Biochemist: The target is a DUF4279 domain-containing protein from Stenotrophomonas: MACIRTYVTLRIFSESVDVGMIGELFCLAPTSIRVRNALSSKRFEREGSLWKYSSKDQLESIDPQDHIDWLLSRLSGSEKKFDHLRDAGCVADVFCFLETGEQGGFTMTSLQMGTLCSLGLDLTWDIYRAEVQA

The starting nanobody, numbered sequentially like the target, is: EVQLVESGGGLVQPGGSLTLSCAASGFTVSSSQIAWYRQAPGKKRELVAGINSGGSTYYMDSVKGRFTISRDNAKNSVYLQMNSLRAEDTAVYYCARIQLDLSRDDLRTHWGQGTLVTVSS

Co-folded model of the target and the binder:
């Protein structure tokens, strides 16, 4: 039983850099944002802005490779941009959602892994087994 | 249990050098992004340097060329070599494991207790 649903999301968390500037830096409209609450009363929790760019609802494929390629094609050549964000204290990764039946798997190509490495981006996998059989 | 223990802080003269150590337990340093932060009295905590899981390093501009972050996977440790120290480098230095959480896009940060670096004549 193979993958049923999948998507990938570039996540950029910042305590300092404005989310509008992140979109301008990449020339990409975010698919969602969370803006830092400077007046928050919860002093003990991390407060930061989150900029997200996701294949969710943008690509109908159930193949994780297609979602990874979709994202990487839009990030090509951005190595210095990610370096700049990290120097400013931003944290970035690629969140990968995968829902599968009893058994599922996928291949990441050496090219995909090389591109992620050059961008300095880890993949974070959130994998679920589907409970309901149709 | 995730723990990070900093050591190596102390009093040093301007222009001097120190090496800070961060010993990790409960996780493997090569599978995480590890960063050094510092906090001077009355100031916000700020990034100093970091190393991602793939071994790529990054530095804030004020320390670039003077500080070097490195990792020893066999000792499960991360180091900050600080050269050409200045008075403005005086701060408590914290080692941190940084990860974007699976649980709805929160940053999960594990901090050490900190080690004081004082640069004074």
């Amino acid at each position: 039983m193979a993958c049923i649903r999948t998507y990938v999301t570039l996540r950029i968390f910042s305590e300092s850099v404005d989310v509008g500037m992140i979109g301008e830096l990449f020339c990409l409209a975010p698919t969602s944002i969370r803006v830092r609450n400077a007046l928050s009363s919860k002093r003990f929790e991390r407060e930061g802005s989150l900029w997200k760019y996701s294949s969710k609802d943008q690509l109908e494929s159930i193949d994780p490779q297609d979602h990874i390629d979709w994202l990487l094609s839009r990030l090509s050549g951005s190595e210095k941009k990610f370096d700049h964000l990290r120097d400013a204290g931003c944290v970035a990764d690629v969140f990968c959602f995968l829902e599968t039946g009893e058994q599922g798997g996928f291949t990441m190509t050496s090219l995909q892994m090389g591109t992620l490495c050059s961008l300095g981006l880890d993949l974070t996998w959130d994998i679920y087994r589907a409970e309901v059989q149709a | 249990e995730v723990q990070l223990v900093e050591s190596g802080g102390g009093l040093v003269q301007p222009g001097g050098s120190l090496t800070l150590s961060c010993a990790a337990s409960g996780f493997t340093v090569s599978s995480s992004q590890i960063a050094w932060y510092r906090q001077a009295p009355g100031k916000k905590r700020e990034l100093v340097a970091g190393i991602n899981s793939g071994g790529s390093t990054y530095y804030m501009d004020s320390v670039k060329g003077r500080f070097t972050i490195s990792r020893d996977n066999a000792k499960n440790s991360v180091y900050l070599q600080m050269n050409s120290l200045r008075a403005e480098d005086t701060a408590v230095y914290y080692c941190a494991r940084i990860q974007l959480d699976l649980s709805r896009d929160d940053l999960r940060t594990h901090w050490g207790q900190g080690t004081l670096v004082t640069v004074s004549s």

Structural biologist: Every structure and binding outcome here comes from prediction, and none has been measured.

Biochemist: What does S53E do in the binder's CDR2?

Structural biologist: Ser53 hydrogen-bonds to the target's Asp122. With glutamate there, the variant underperforms the starting design in silico and cannot be placed reliably on the target. A longer, negative side chain probably sits poorly beside an aspartate.

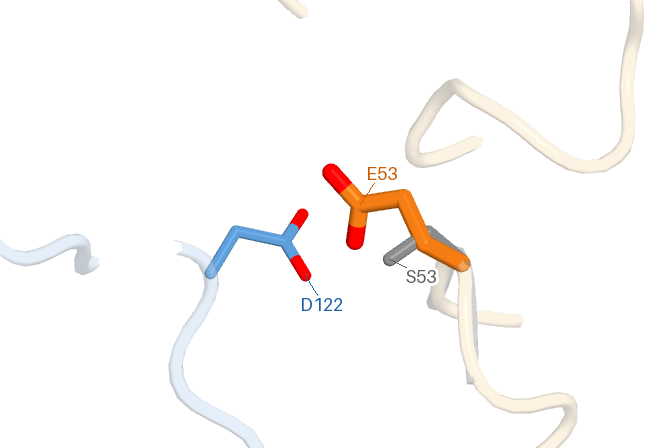
S53E near target Asp122, overlaid on the earlier design's pose, with the old side chain gray, the new one orange and target residues blue. In every panel, a dashed line is a polar contact in that particular model; the discussion ignores those that don't recur across predictions.

Biochemist: What about I98Y, in CDR3?

Structural biologist: Ile98 rests against the target's Val91. The swap is predicted to diminish binding, and no dependable arrangement of the complex emerges. Tyrosine may be too bulky for a spot where compact hydrophobic side chains meet.

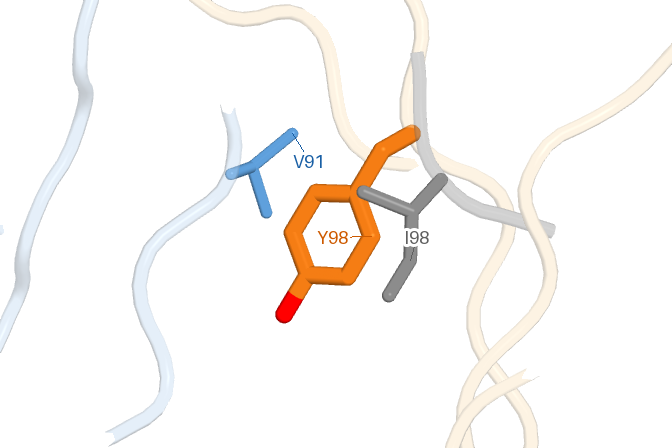
I98Y beside target Val91.

Biochemist: How does S53T compare with the start?

Structural biologist: This again replaces the serine bonded to the target's Asp122, and computed binding goes down. The model is too uncertain to show whether threonine's hydroxyl keeps that bond. Glutamate and threonine are both larger than serine, so space may be tight here in the starting design.

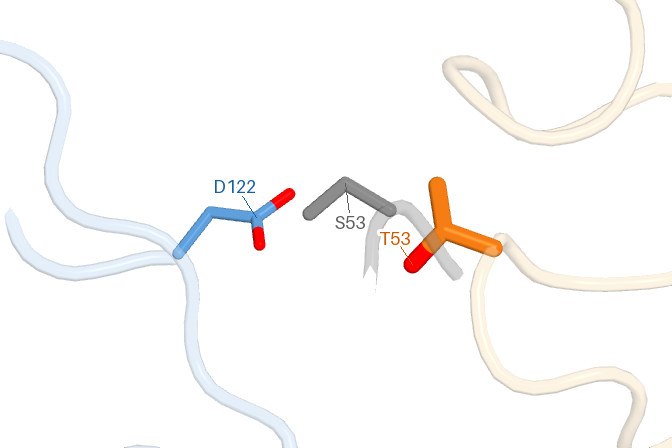
S53T beside target Asp122.

Biochemist: And D105G, in CDR3?

Structural biologist: Asp105 forms salt bridges with the target's Arg11 and Lys52 and lies against Leu50 and Lys52, all on strands. Glycine is predicted to be damaging, and the binder's placement becomes uncertain. Losing the negative charge is a likely cause, though glycine could also loosen the loop.

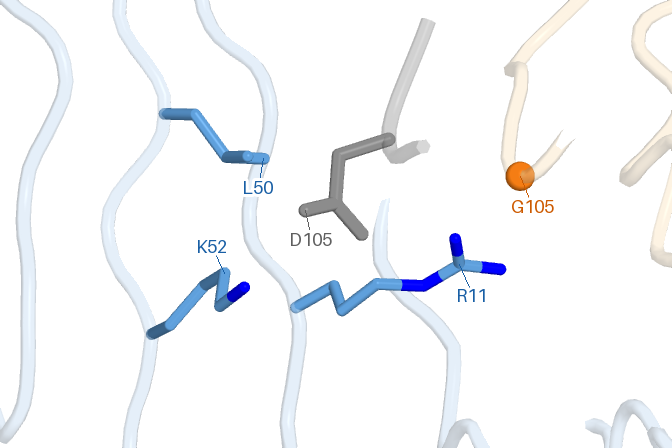
D105G overlaid on the earlier design's pose, with target Arg11, Leu50 and Lys52.

Biochemist: What happens with T109S?

Structural biologist: Thr109, further along CDR3, only grazes the target's Arg46. Serine underperforms in silico, with no trustworthy binding geometry. So faint a contact does not readily explain the loss.

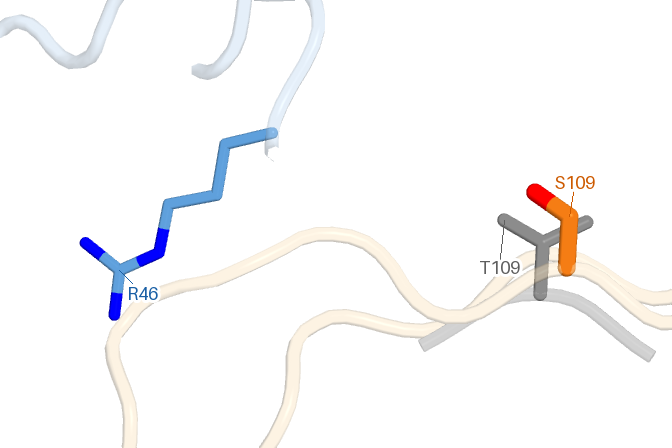
T109S near target Arg46.

Biochemist: How does D105S fare?

Structural biologist: It removes the aspartate paired with the target's Arg11 and Lys52, and is predicted to diminish binding relative to the start. Serine's contacts cannot be assigned with confidence. It is less flexible than glycine but also uncharged, which points toward charge as the missing ingredient.

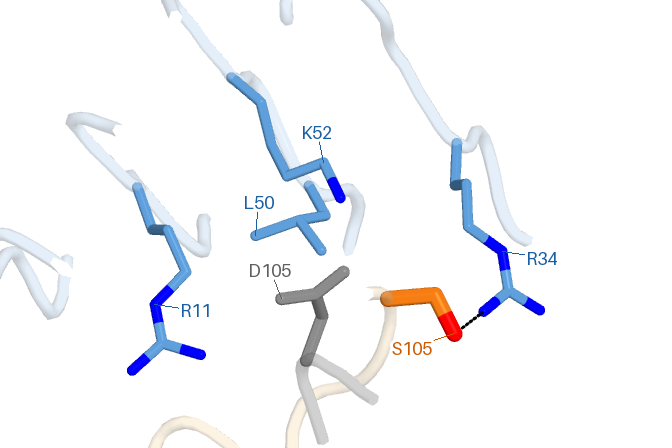
D105S with target Arg11, Arg34, Leu50 and Lys52.

Biochemist: What does Q33L do in CDR1?

Structural biologist: Gln33 makes glancing contact with the target's Val91. Computed binding goes down with leucine, and the model settles on no clear complex. A hydrophobic residue near valine might seem a natural match, and the contacts leave the drop unexplained.

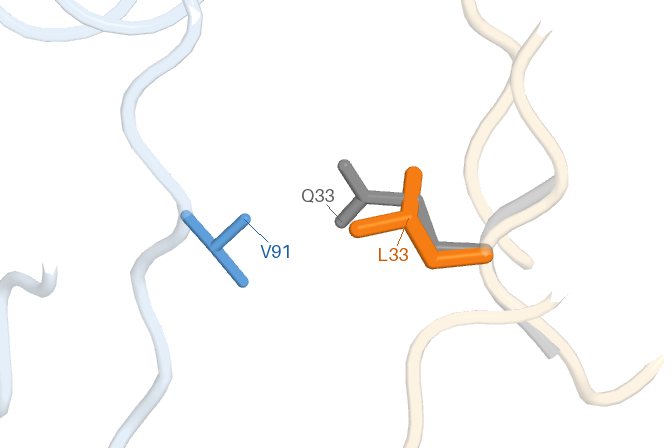
Q33L overlaid on the earlier design's pose, near target Val91.

Biochemist: And D105H?

Structural biologist: Histidine replaces the aspartate that bridges to the target's Arg11 and Lys52. This variant underperforms in silico, so the start remains the best design so far. Its geometry is unreliable, but a mostly neutral ring presumably cannot stand in for a carboxylate beside positive side chains.

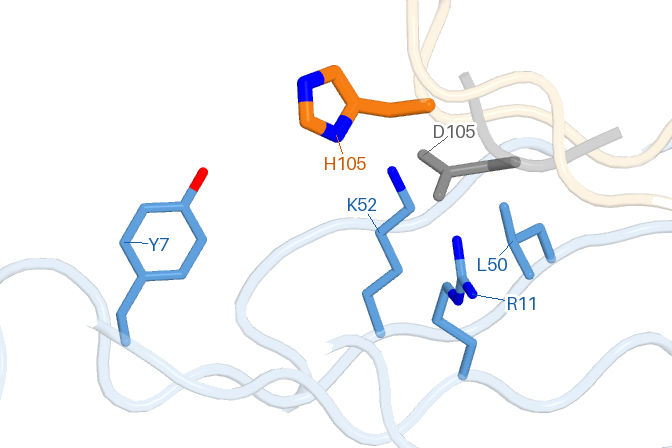
D105H with target Tyr7, Arg11, Leu50 and Lys52.

Biochemist: What about N52Y, in CDR2?

Structural biologist: Asn52 just brushes the target's Gly120. The swap is predicted to boost binding greatly, and this becomes the best design so far. Tyr52 hydrogen-bonds to the backbone of the target's Arg86 and Cys90 and leans on Arg86, where a helix gives way to a loop. Tyrosine's reach probably lets it anchor to backbone groups that asparagine cannot.

Other contacts shift too. The binder's Tyr58 moves from target Arg86 to Asp87 and Gly89, while the binder's Leu47 leaves Gly89. The bond from binder Ser53 to target Asp122 also disappears, so it seems dispensable once Tyr52 is present.

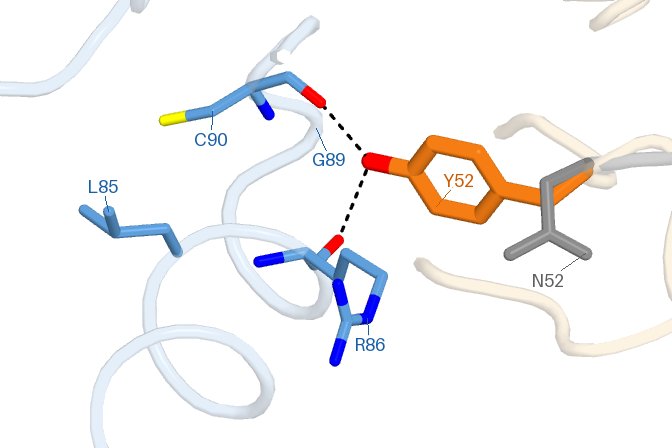
N52Y with target Leu85, Arg86, Gly89 and Cys90, the earlier binder overlaid on the variant's pose.

Biochemist: With Tyr52 in place, what does D105G do?

Structural biologist: In this design Asp105 contacts the target's Leu50 and Lys52, with a salt bridge to the lysine. Computed binding goes down sharply against the best design so far, and the aspartate stays. The glycine variant has no convincing placement, suggesting that the CDR2 anchor cannot make up for losing this CDR3 charge pair.

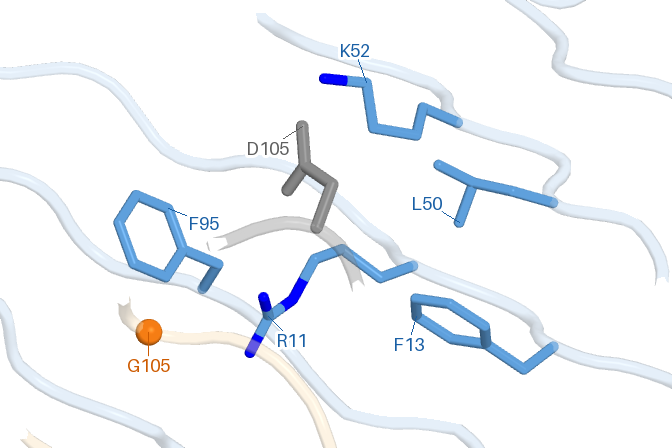
D105G overlaid on the earlier design's pose, with target Arg11, Phe13, Leu50, Lys52 and Phe95.

Biochemist: What about D106E, next door?

Structural biologist: Asp106 lightly touches the target's Phe13. Glutamate is predicted to be tolerated, with essentially no change, and is not carried forward. It lies near the target's Glu45, another negative residue. Keeping the same charge at a lightly engaged position may be why the swap matters so little.

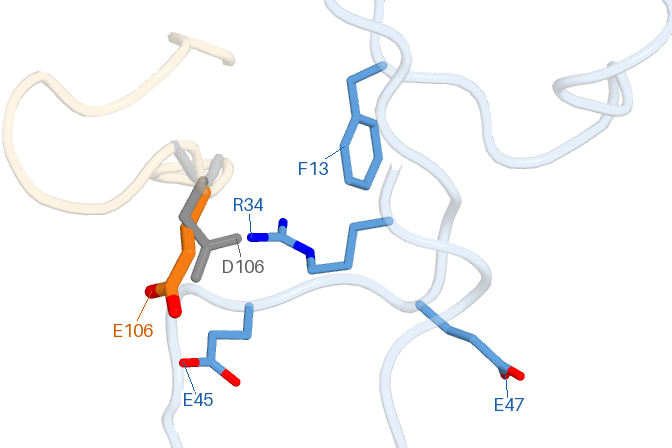
D106E with target Phe13, Arg34, Glu45 and Glu47.

Biochemist: How does L102P fare in that loop?

Structural biologist: Leu102 sits against Thr124 on a target strand. The proline variant outperforms the best design so far in silico and takes its place. Pro102 only skims the target's Phe95, Thr124 and Asp126, so tighter packing is not an obvious explanation. Proline restricts the backbone and may hold CDR3 in a suitable shape.

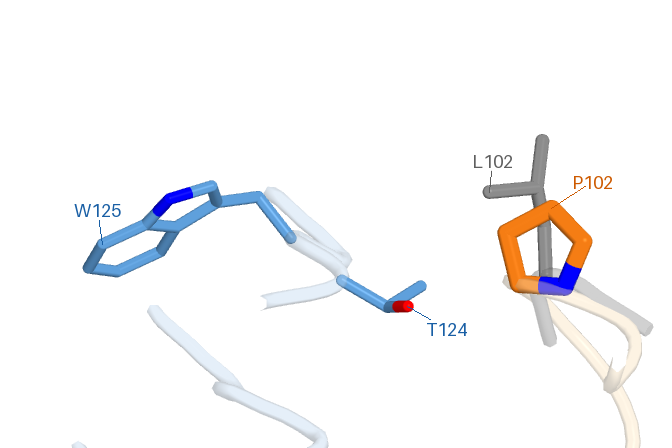
L102P beside target Thr124 and Trp125.

Biochemist: What happens with Y58D, in CDR2?

Structural biologist: Tyr58 lies across the target's Asp87 and Gly89. Aspartate is predicted to be severely damaging, so tyrosine is retained. The modelled binder adopts a different pose, with Asp58 forming salt bridges to the target's Arg36 and Arg43. Removing the ring and putting a negative charge near Asp87 probably disfavors the original arrangement. New salt bridges alone do not imply a better design.

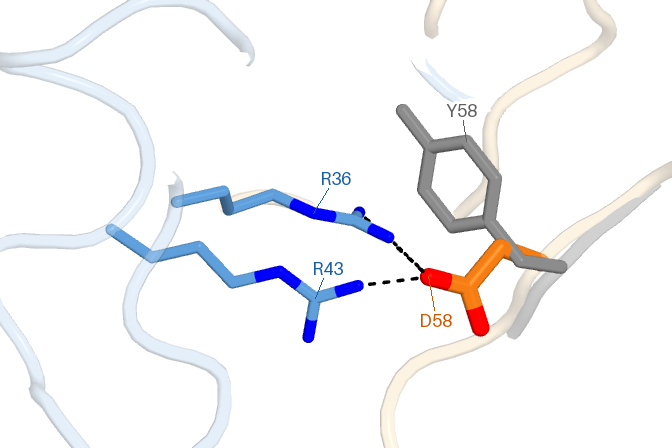
Y58D with target Arg36 and Arg43, the earlier binder overlaid on the variant's pose.

Biochemist: And G54R?

Structural biologist: Gly54, also in CDR2, has no consistent contact with the target. Computed binding goes up with arginine, which joins Tyr52 and Pro102 in the best design so far. Arg54 presses against the target's Arg86 despite their shared positive charge. Arginines can pack together, and the added contact may outweigh the repulsion. Elsewhere, binder Thr109 settles against target Arg46, and binder Asp106 is no longer close to the negative target Glu45. Either shift could contribute.

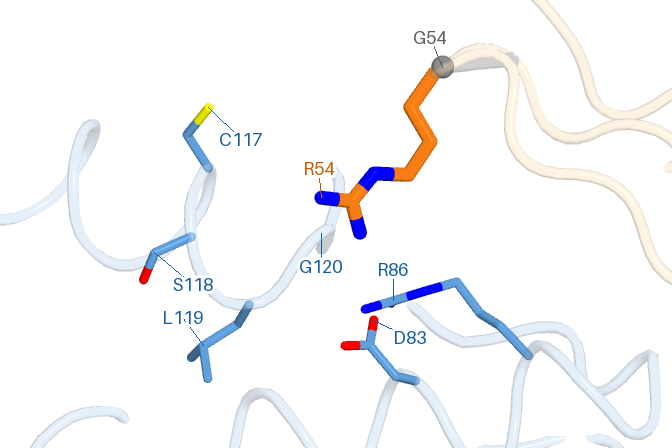
G54R with target Asp83, Arg86, Cys117, Ser118, Leu119 and Gly120.

Biochemist: What does S32Y do in CDR1?

Structural biologist: Ser32 makes no lasting contact with the target. The swap is predicted to be advantageous over the best design so far, and it is kept. Tyr32 finds no regular partner on the target either, and binder Thr109 loses its packing against target Arg46. The contacts do not explain the gain, though an effect on loop shape is possible.

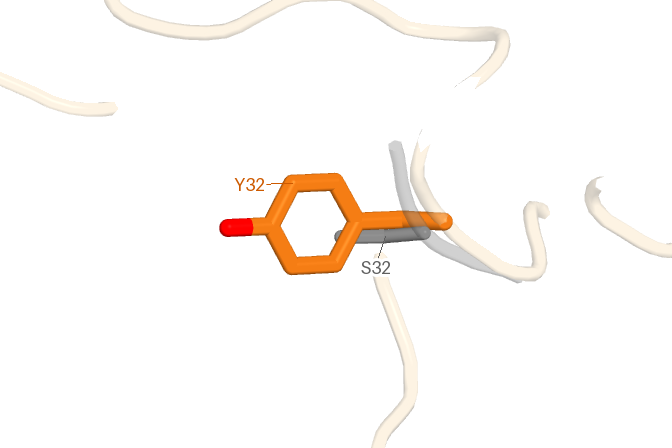
S32Y, with no target residue close enough to draw.

Biochemist: Which design comes out best overall?

Structural biologist: The one combining S32Y, N52Y, G54R and L102P, which far outperforms the start in silico and has a confidently predicted interface: EVQLVESGGGLVQPGGSLTLSCAASGFTVSSYQIAWYRQAPGKKRELVAGIYSRGSTYYMDSVKGRFTISRDNAKNSVYLQMNSLRAEDTAVYYCARIQLDPSRDDLRTHWGQGTLVTVSS

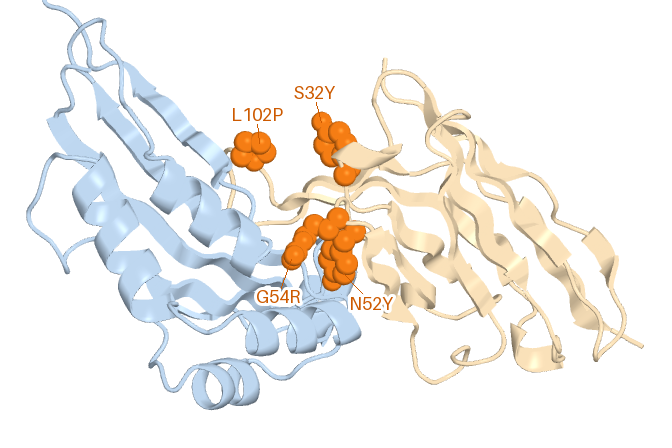
The final complex, with the target pale blue, the binder pale orange and side chains that differ from the start as orange spheres.

Biochemist: So what does this target want from a binder?

Structural biologist: The predictions favor aromatic CDR2 residues against the target's helix end and loop, from Arg86 to Cys90. The binder's Tyr52 reaches the backbone there, and its Tyr58 covers target Asp87 and Gly89. Arginine is favored over glycine at binder position 54, where in the final model it rests on target Gly120, still near Arg86.

Along the target's strands, they favor a CDR3 that combines hydrophobic packing with negative charge. The binder's Ile98, Leu100 and Leu107 gather around target Val91, while binder Asp105 pairs with target Arg11 and Lys52. Proline at binder position 102 and tyrosine at 32 are also favored, perhaps indirectly. The final model adds links from binder Tyr37, Lys44 and Asp106 to target Glu15, Glu47 and Arg34, respectively, though their individual worth is unknown.

The predictions argue most strongly against removing the binder's charge at 105 or replacing its Tyr58 with aspartate. In the starting design, at least, they also disfavor tyrosine at 98, glutamate or threonine at 53, leucine at 33 and serine at 109.